# A minibinder against a Thermomonosporaceae polyketide cyclase/dehydrase

The surface covered by this minibinder was a leucine-rich helical stretch of a polyketide cyclase/dehydrase from Thermomonosporaceae, together with a neighbouring loop and part of a strand. It was mostly hydrophobic, with arginines toward one end.

Target sequence: MSRVAVSAQAVSTASAERLFAVLTDWPRHGEWMPFTRAEGGQGVGAELRGWTGIGPVGFLDTMVITEWTPGRRVAVRHTGRLVRGEAYFETAPLPAGGTVVWAERLELPLGPLGRAGWLLIGPLVRALMRLGLRRLARLAERDEGAAPPGRAR

Starting binder, 63 residues: SEIDEIVARGAIQFAKHFKKNGYTVRELFEDYTPEGMKALRDYLRKNATDADDEEFLAYLEAQ

Computed backbone of the complex, before any changes:
């Protein structure tokens, strides 16, 4: 089984804590990643289920949370038959906002043949991750701008 | 190979779905290596059937 790594990052004027809150509000996943929906719990040991696709065509991504640092980091292990490996999201503060990183270390099916296939799929996966994180950043920024008057953020 | 063709078909089908949701052709394909772009061009030259295929091929040919 070959392993590959892919990561993407985005910068936001929203705080690291706000980025993390939107990111881990699993029912909102489809607001920043089109064709997806997710559900699950929070904290180490919680299960997550993600669906990517249109109608009945797509795939199920099942996961267990392996690390949880509120406002900063969530790590998961992919436990499905098709998607296996490890992933994390991590947010960090900047002087005027925050960053979010999304990283995946995936086990490819088919061994060496899966690695050749990664040549064709990997760049698309990274592009979609990067564009999704940009949408997440914008979504988090809109939520902060909608905060009630007089509330500190 | 047959596997390369299957994987390229899958990549193109996913790209079509994301393009329908506002992703530009450039955004979908800009991170490909020259080798990956060549593989996608070869697949599309053989298999293009619709307007999206032709748009993707036109982009990849220009790279």
């Amino acid at each position: 089984m070959s392993r590959v790594a892919v990561s993407a990052q985005a910068v936001s004027t929203a705080s690291a804590e706000r980025l993390f809150a939107v990111l881990t509000d699993w029912p909102r996943h489809g607001e920043w990643m089109p064709f997806t929906r997710a559900e699950g719990g929070q904290g180490v040991g919680a299960e997550l289920r993600g669906w990517t696709g249109i109608g009945p065509v797509g795939f199920l991504d099942t996961m267990v949370i392996t690390e949880w640092t509120p406002g900063r980091r969530v790590a998961v292990r992919h436990t499905g038959r098709l998607v296996r490996g490890e992933a994390y999201f991590e947010t960090a503060p900047l002087p005027a906002g925050g960053t979010v990183v999304w990283a995946e270390r995936l086990e490819l099916p088919l061994g060496p043949l899966g690695r050749a296939g990664w040549l064709l799929i990997g760049p698309l996966v990274r592009a979609l991750m990067r564009l999704g994180l940009r949408r997440l950043a914008r979504l988090a920024e809109r939520d902060e701008g909608a905060a009630p008057p007089g509330r500190a953020r | 190979s047959e596997i390369d063709e299957i994987v390229a078909r899958g990549a193109i089908q996913f790209a079509k779905h994301f393009k329908k949701n506002g992703y530009t052709v450039r955004e979908l394909f800009e991170d490909y290596t020259p080798e990956g772009m060549k593989a996608l061009r070869d697949y599309l030259r053989k298999n293009a059937t619709d307007a999206d295929d032709e748009e993707f091929l036109a982009y990849l040919e220009a790279q």

The binder's first helix ran from target Leu113 to target Phe35 and Ile54, while its second and third helices and connecting loops met the stretch from target Leu119 to Arg135. Each design was made from the best one so far, called the working design, and compared with it. All structures and outcomes here were computed, not measured, so real binding may differ.

## 1. Phe14→Leu

Substituting Phe14→Leu in the binder's first helix greatly improved predicted binding. The phenylalanine had only grazed target Leu124, whereas the leucine packed against it. A smaller, branched side chain probably fitted this aliphatic surface better than a rigid ring. This became the working design.

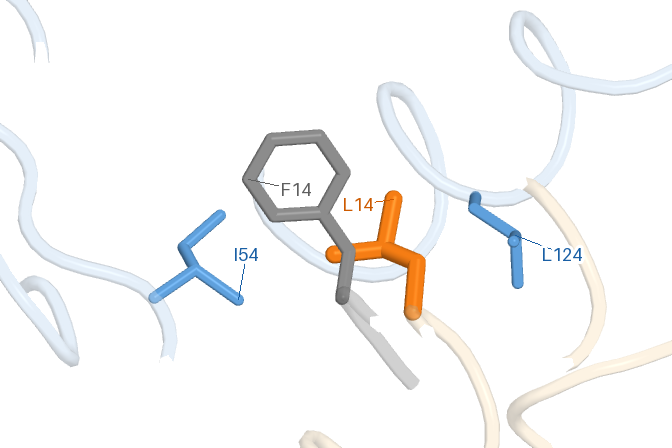
Phe14→Leu beside target Ile54 and Leu124, with the old side chain in gray, the new one in orange and target residues in blue. Dashes in these pictures mark polar contacts in a single prediction; only those that persist from model to model count as bonds in the text.

## 2. Asn21→Met and Glu27→Pro

Together, Asn21→Met in the first helix and Glu27→Pro in the second reduced predicted binding. Met21 kept the contact with target Phe35, added Pro34 and Leu131, and hydrogen-bonded through its backbone to Arg135. Pro27, however, only brushed target Ala127, giving up the glutamate's contact with Leu131 and salt bridge to Arg134. Those losses may have outweighed the added packing, though neither substitution was tested alone. Both were dropped.

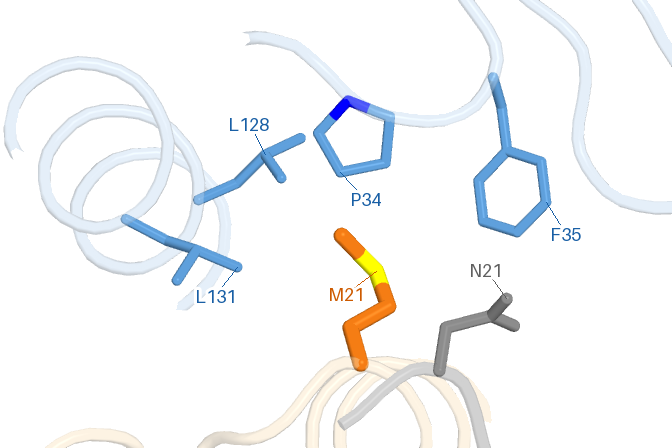
Asn21→Met among target Pro34, Phe35, Leu128 and Leu131.

## 3. Leu28→Met and Gly36→Tyr

Pairing Leu28→Met in the second helix with Gly36→Tyr in the third sharply reduced predicted binding, and the binder could not be placed reliably. Leu28 had rested on target Leu124, and Gly36 had lightly touched target Leu119 and Leu120. There may have been no room for tyrosine, but the methionine could also have contributed. Neither was kept.

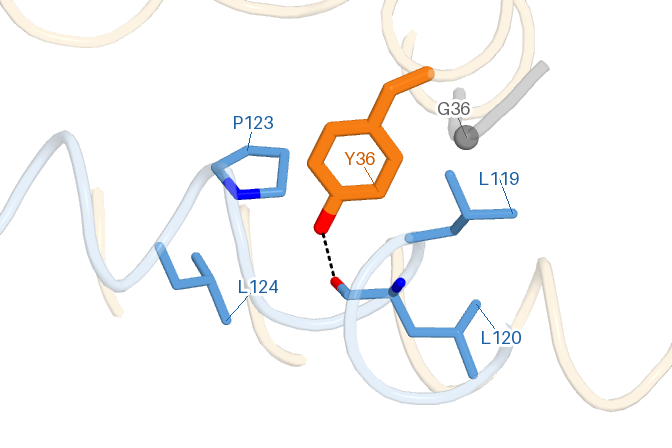
Gly36→Tyr near target Leu119, Leu120, Pro123 and Leu124.

## 4. Ile3→Val and Tyr32→Thr

With Ile3→Val in the first helix and Tyr32→Thr in the loop after the second, predicted binding was greatly reduced, and no dependable complex emerged. Ile3 had contacted target Leu113. Tyr32 had lain against target Leu120, Pro123 and Leu124 while hydrogen-bonding to the Leu120 backbone. Both substitutions shortened an interface side chain, so either could have been responsible. The working design stood.

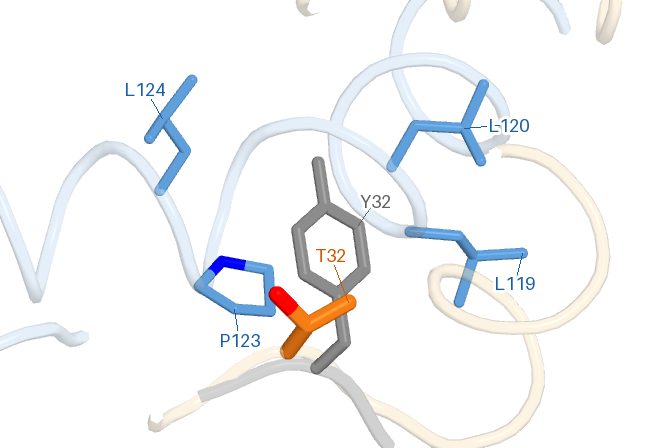
Tyr32→Thr facing target Leu119, Leu120, Pro123 and Leu124.

## 5. Tyr32→Met

On its own, Tyr32→Met strongly reduced predicted binding and left the binder's position uncertain. Methionine is hydrophobic, but it lacks the ring that had covered target Leu120, Pro123 and Leu124 and the hydroxyl that had reached the target backbone. Hydrophobicity alone seemed insufficient here, and the tyrosine stayed.

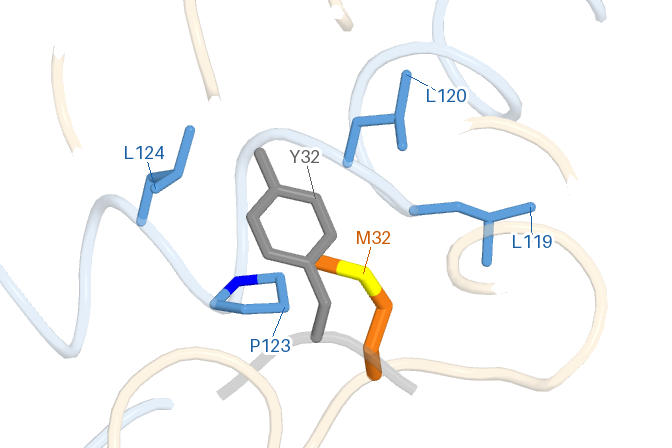
Tyr32→Met beside target Leu119, Leu120, Pro123 and Leu124.

## 6. Tyr23→Leu and Tyr32→Ala

The loop substitutions Tyr23→Leu and Tyr32→Ala reduced predicted binding by a wide margin, with no trustworthy placement of the binder. Tyr23, between the first two helices, had contacted target Leu128 and Leu131. Given design 5, removing Tyr32 could have explained the whole loss, so the result said little about Leu23. The pair was discarded.

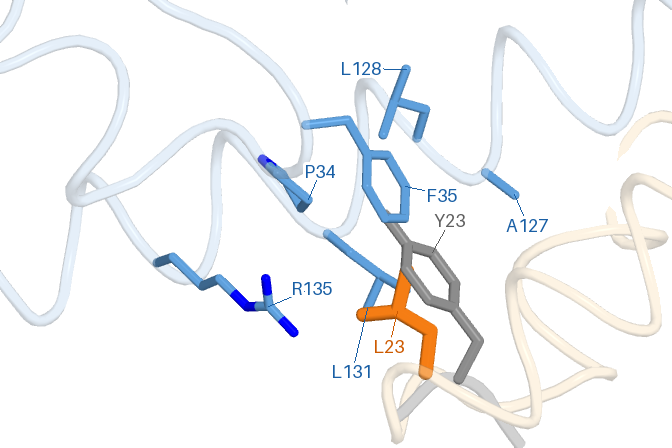
Tyr23→Leu, laid onto the earlier design's pose, near target Pro34, Ala127, Leu128 and Leu131.

## 7. Glu27→Lys and Asp31→Pro

Combining Glu27→Lys in the second helix with Asp31→Pro in the following loop greatly reduced predicted binding, and the modelled complex was unreliable. Glu27 had formed a salt bridge with target Arg134, and Asp31 with target Arg130. Lysine would put positive charge near these arginines, while proline removes an acid and constrains the loop. Either effect could have mattered, and neither substitution was retained.

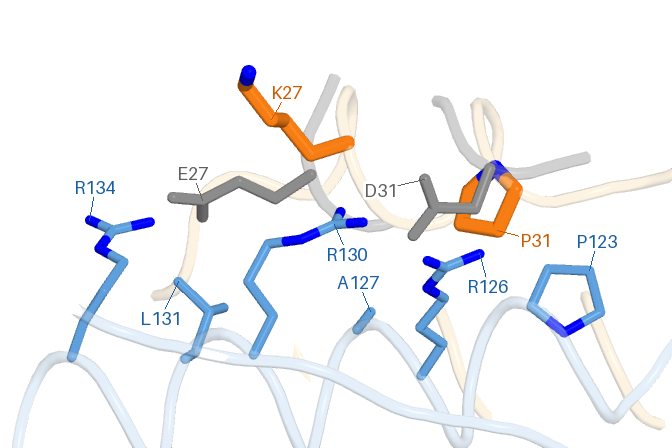
Glu27→Lys and Asp31→Pro, laid onto the earlier design's pose, with target Pro123, Arg126, Arg130 and Arg134.

## 8. Tyr32→Ala

Made alone, Tyr32→Ala also left predicted binding much reduced, with no clear bound arrangement. A methyl group presumably could not span target Leu120, Pro123 and Leu124, and it cannot form the tyrosine's hydrogen bond. This substitution was therefore enough to cause a loss like that in design 6, and it was set aside.

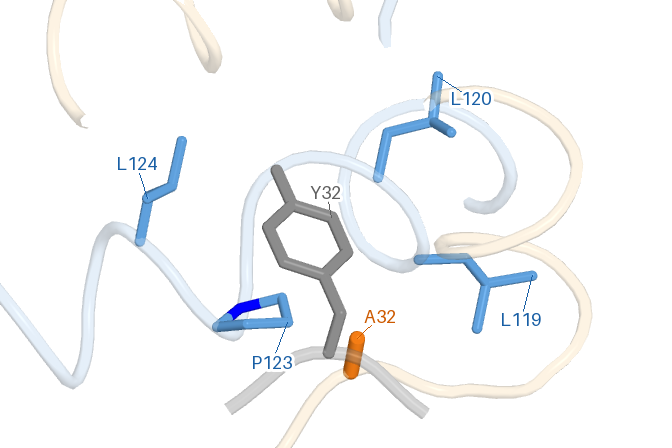
Tyr32→Ala opposite target Leu119, Leu120, Pro123 and Leu124.

## 9. His17→Ile and Asn21→Gln

When His17→Ile and Asn21→Gln were introduced in the first helix, predicted binding improved. His17 had touched target Phe35 and Ile54, and Ile17 kept only the former in this model. Gln21 retained the asparagine's contact with target Phe35, added Pro34, and made a hydrogen bond from its backbone to Arg135. Elsewhere, binder Leu14 shifted from target Leu124 to Ile121, and binder Asp31 gained a salt bridge to target Arg126.

A more hydrophobic residue at 17 and a longer reach at 21 may both have suited the target loop, but their effects were not separated. Both entered the working design.

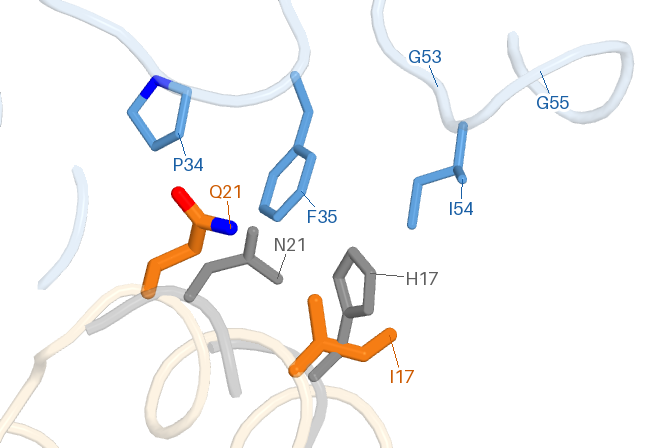
His17→Ile and Asn21→Gln next to target Pro34, Phe35 and Ile54.

## 10. Gly36→Ser

Gly36→Ser in the third helix reduced predicted binding. Where glycine had just skimmed target Leu119 and Leu120, serine hydrogen-bonded to the Leu119 backbone. The first helix also repacked: binder Ile3 lost target Pro112, binder Val7 traded target Ala116 and Ile121 for Gly117, and binder Leu14 gained target Leu124 and Leu128. Even a small side chain here may have disturbed how the binder sat, so glycine remained.

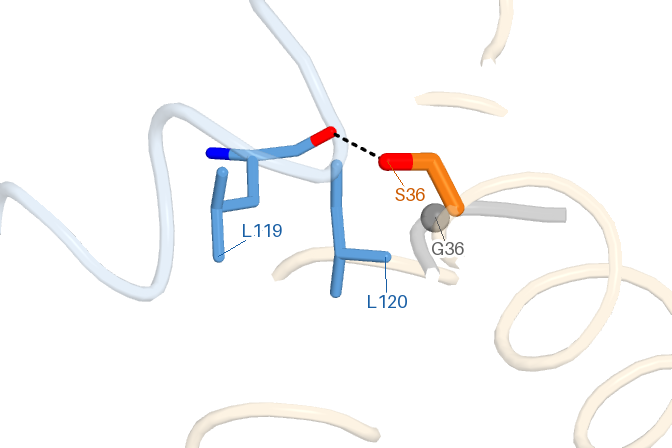
Gly36→Ser alongside target Leu119 and Leu120.

## 11. Gln21→Trp

After Gln21→Trp, predicted binding was sharply reduced. Tryptophan preserved the contacts with target Pro34, Phe35 and Arg135 and even reached Leu128. Binder Ile3 and Val7 changed contacts as in design 10, and binder Leu14 regained target Leu124. The bulky ring may have displaced the helix, although the contacts did not explain so large a loss. Glutamine was kept.

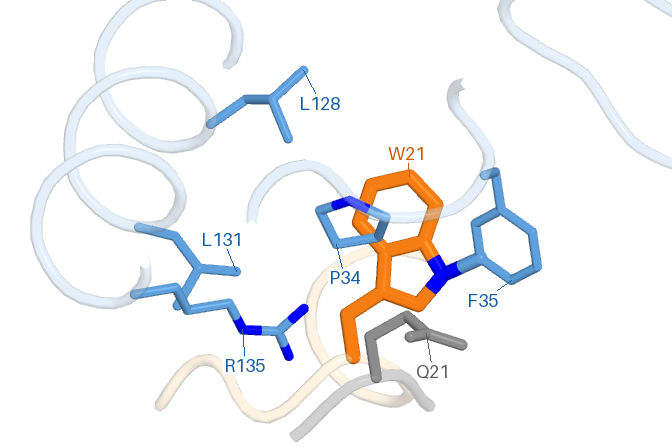
Gln21→Trp among target Pro34, Phe35, Leu128, Leu131 and Arg135.

## 12. Tyr32→Phe

The substitution Tyr32→Phe greatly reduced predicted binding. The ring still lay on target Leu120, Pro123 and Leu124, but the hydrogen bond to the Leu120 backbone was gone. First-helix contacts shifted too, with binder Ala11 leaving target Leu120, for example. Because only the hydroxyl had been removed, its hydrogen bond probably helped to fix the binder in place. Tyr32 stayed.

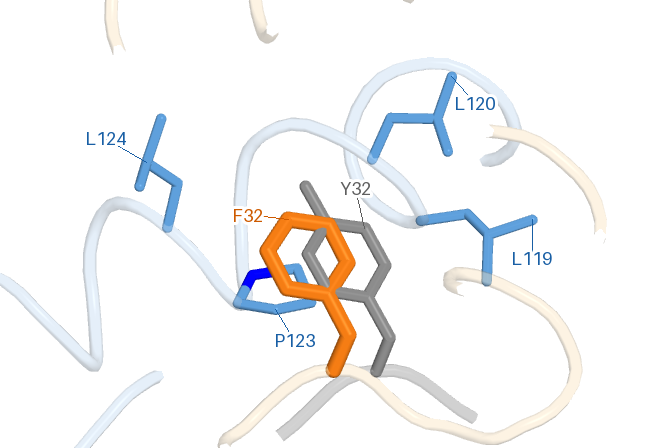
Tyr32→Phe against target Leu119, Leu120, Pro123 and Leu124.

## 13. Asp31→Ala and Tyr32→Gln

The adjacent substitutions Asp31→Ala and Tyr32→Gln strongly reduced predicted binding, and the binder had no well-defined position. Alanine removed the charge that had paired with target Arg126 and Arg130. Glutamine can donate a hydrogen bond but lacks tyrosine's reach and flat packing face. Their shares of the loss were unknown, and both were dropped.

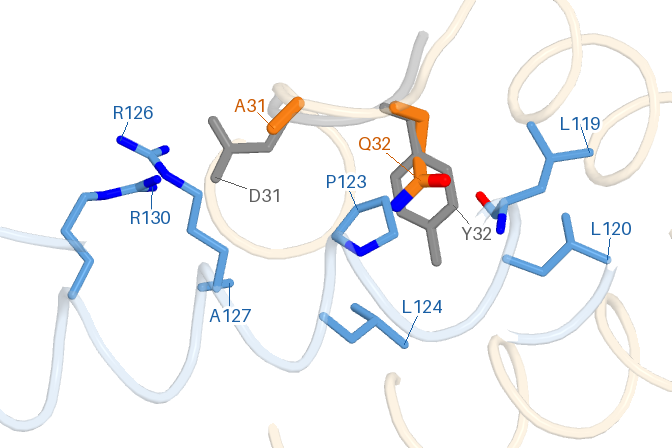
Asp31→Ala and Tyr32→Gln, laid onto the earlier design's pose, with target Leu120, Pro123, Arg126 and Arg130.

## 14. Tyr23→Leu

By itself, Tyr23→Leu improved predicted binding. Leucine stayed against target Leu131 and exchanged Leu128 for Ala127. Nearby, binder Gln21 gained a side-chain hydrogen bond to target Arg135, while binder Glu27 lost contact with target Leu131. The smaller residue may have given the glutamine room to reach the arginine. Leu23 joined the working design, and the loss in design 6 was most likely due to Tyr32→Ala.

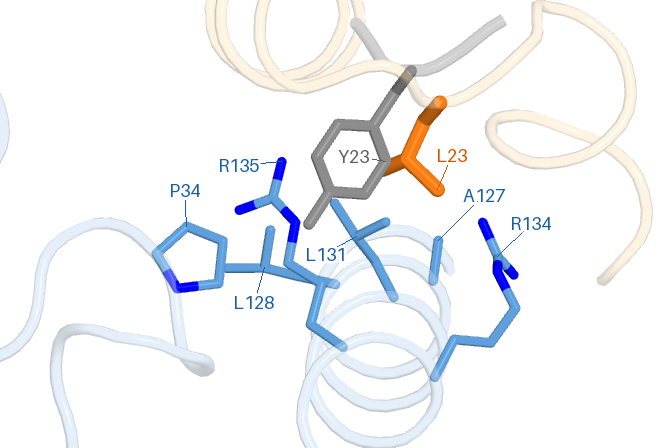
Tyr23→Leu near target Ala127, Leu128, Leu131 and Arg135.

## 15. Glu35→Asp

With Glu35→Asp in the third helix, predicted binding was essentially unchanged. Glutamate had leaned on target Leu119, whereas the shorter aspartate made no consistent contact, and binder Val7 picked up target Gly117. The Leu119 contact therefore seemed to contribute little. The working design kept Glu35.

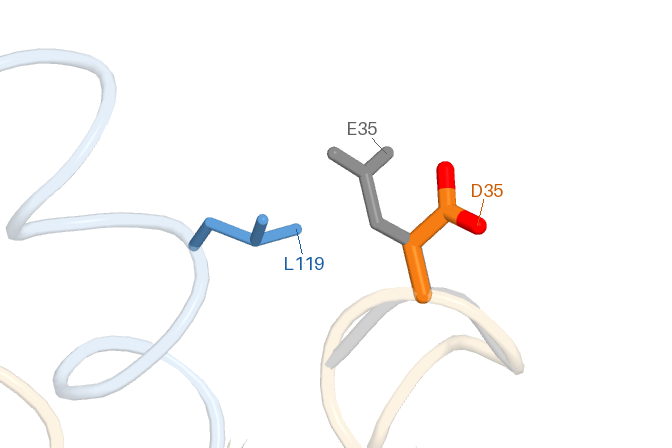
Glu35→Asp beside target Leu119.

## 16. Ile17→Leu

Ile17→Leu in the first helix left predicted binding about the same. In the working design, Ile17 now touched both target Phe35 and Ile54, while leucine touched only Ile54. Their similar size and hydrophobicity probably made the two nearly interchangeable, and isoleucine was retained.

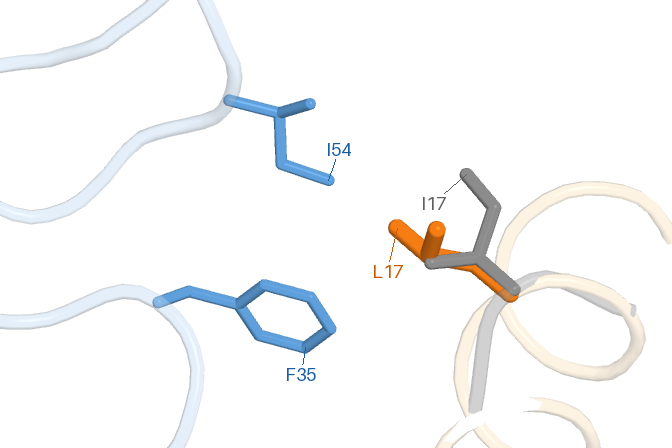
Ile17→Leu with target Phe35 and Ile54.

## What the predictions favored

Design 14 was the best overall. It carried Phe14→Leu, His17→Ile, Asn21→Gln and Tyr23→Leu, its interface was modelled with confidence, and its predicted binding was greatly improved over the start.

Final binder: SEIDEIVARGAIQLAKIFKKQGLTVRELFEDYTPEGMKALRDYLRKNATDADDEEFLAYLEAQ

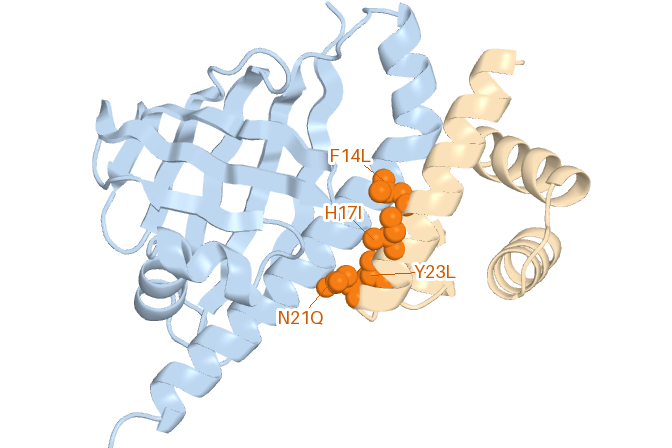
The whole final complex, with the target in pale blue, the binder in pale orange and side chains that differ from the start as orange spheres.

The clearest predicted preference was for tyrosine at binder position 32, with its ring on target Leu120, Pro123 and Leu124 and its hydroxyl bonded to the target backbone. Every design that replaced it fared far worse, even with phenylalanine.

Across the hydrophobic surface, the predictions favored medium-sized aliphatic side chains: leucine at binder positions 14 and 23, and isoleucine or leucine at 17. Binder Ile3, Val7, Phe18, Leu28 and Leu40 supplied further packing, though none was varied alone. Near the target's arginines, the favored design had Gln21 bonded to Arg135, Glu27 paired with Arg134, and Asp31 paired with Arg126 and Arg130. Evidence for keeping those acids came only from paired substitutions.

The predictions argued against replacing binder Tyr32, enlarging Gly36, or placing large aromatic rings at 14, 21 or 23, and more tentatively against proline or lysine at 27 and proline or alanine at 31. An extra contact or hydrogen bond at one position did not by itself ensure better predicted binding.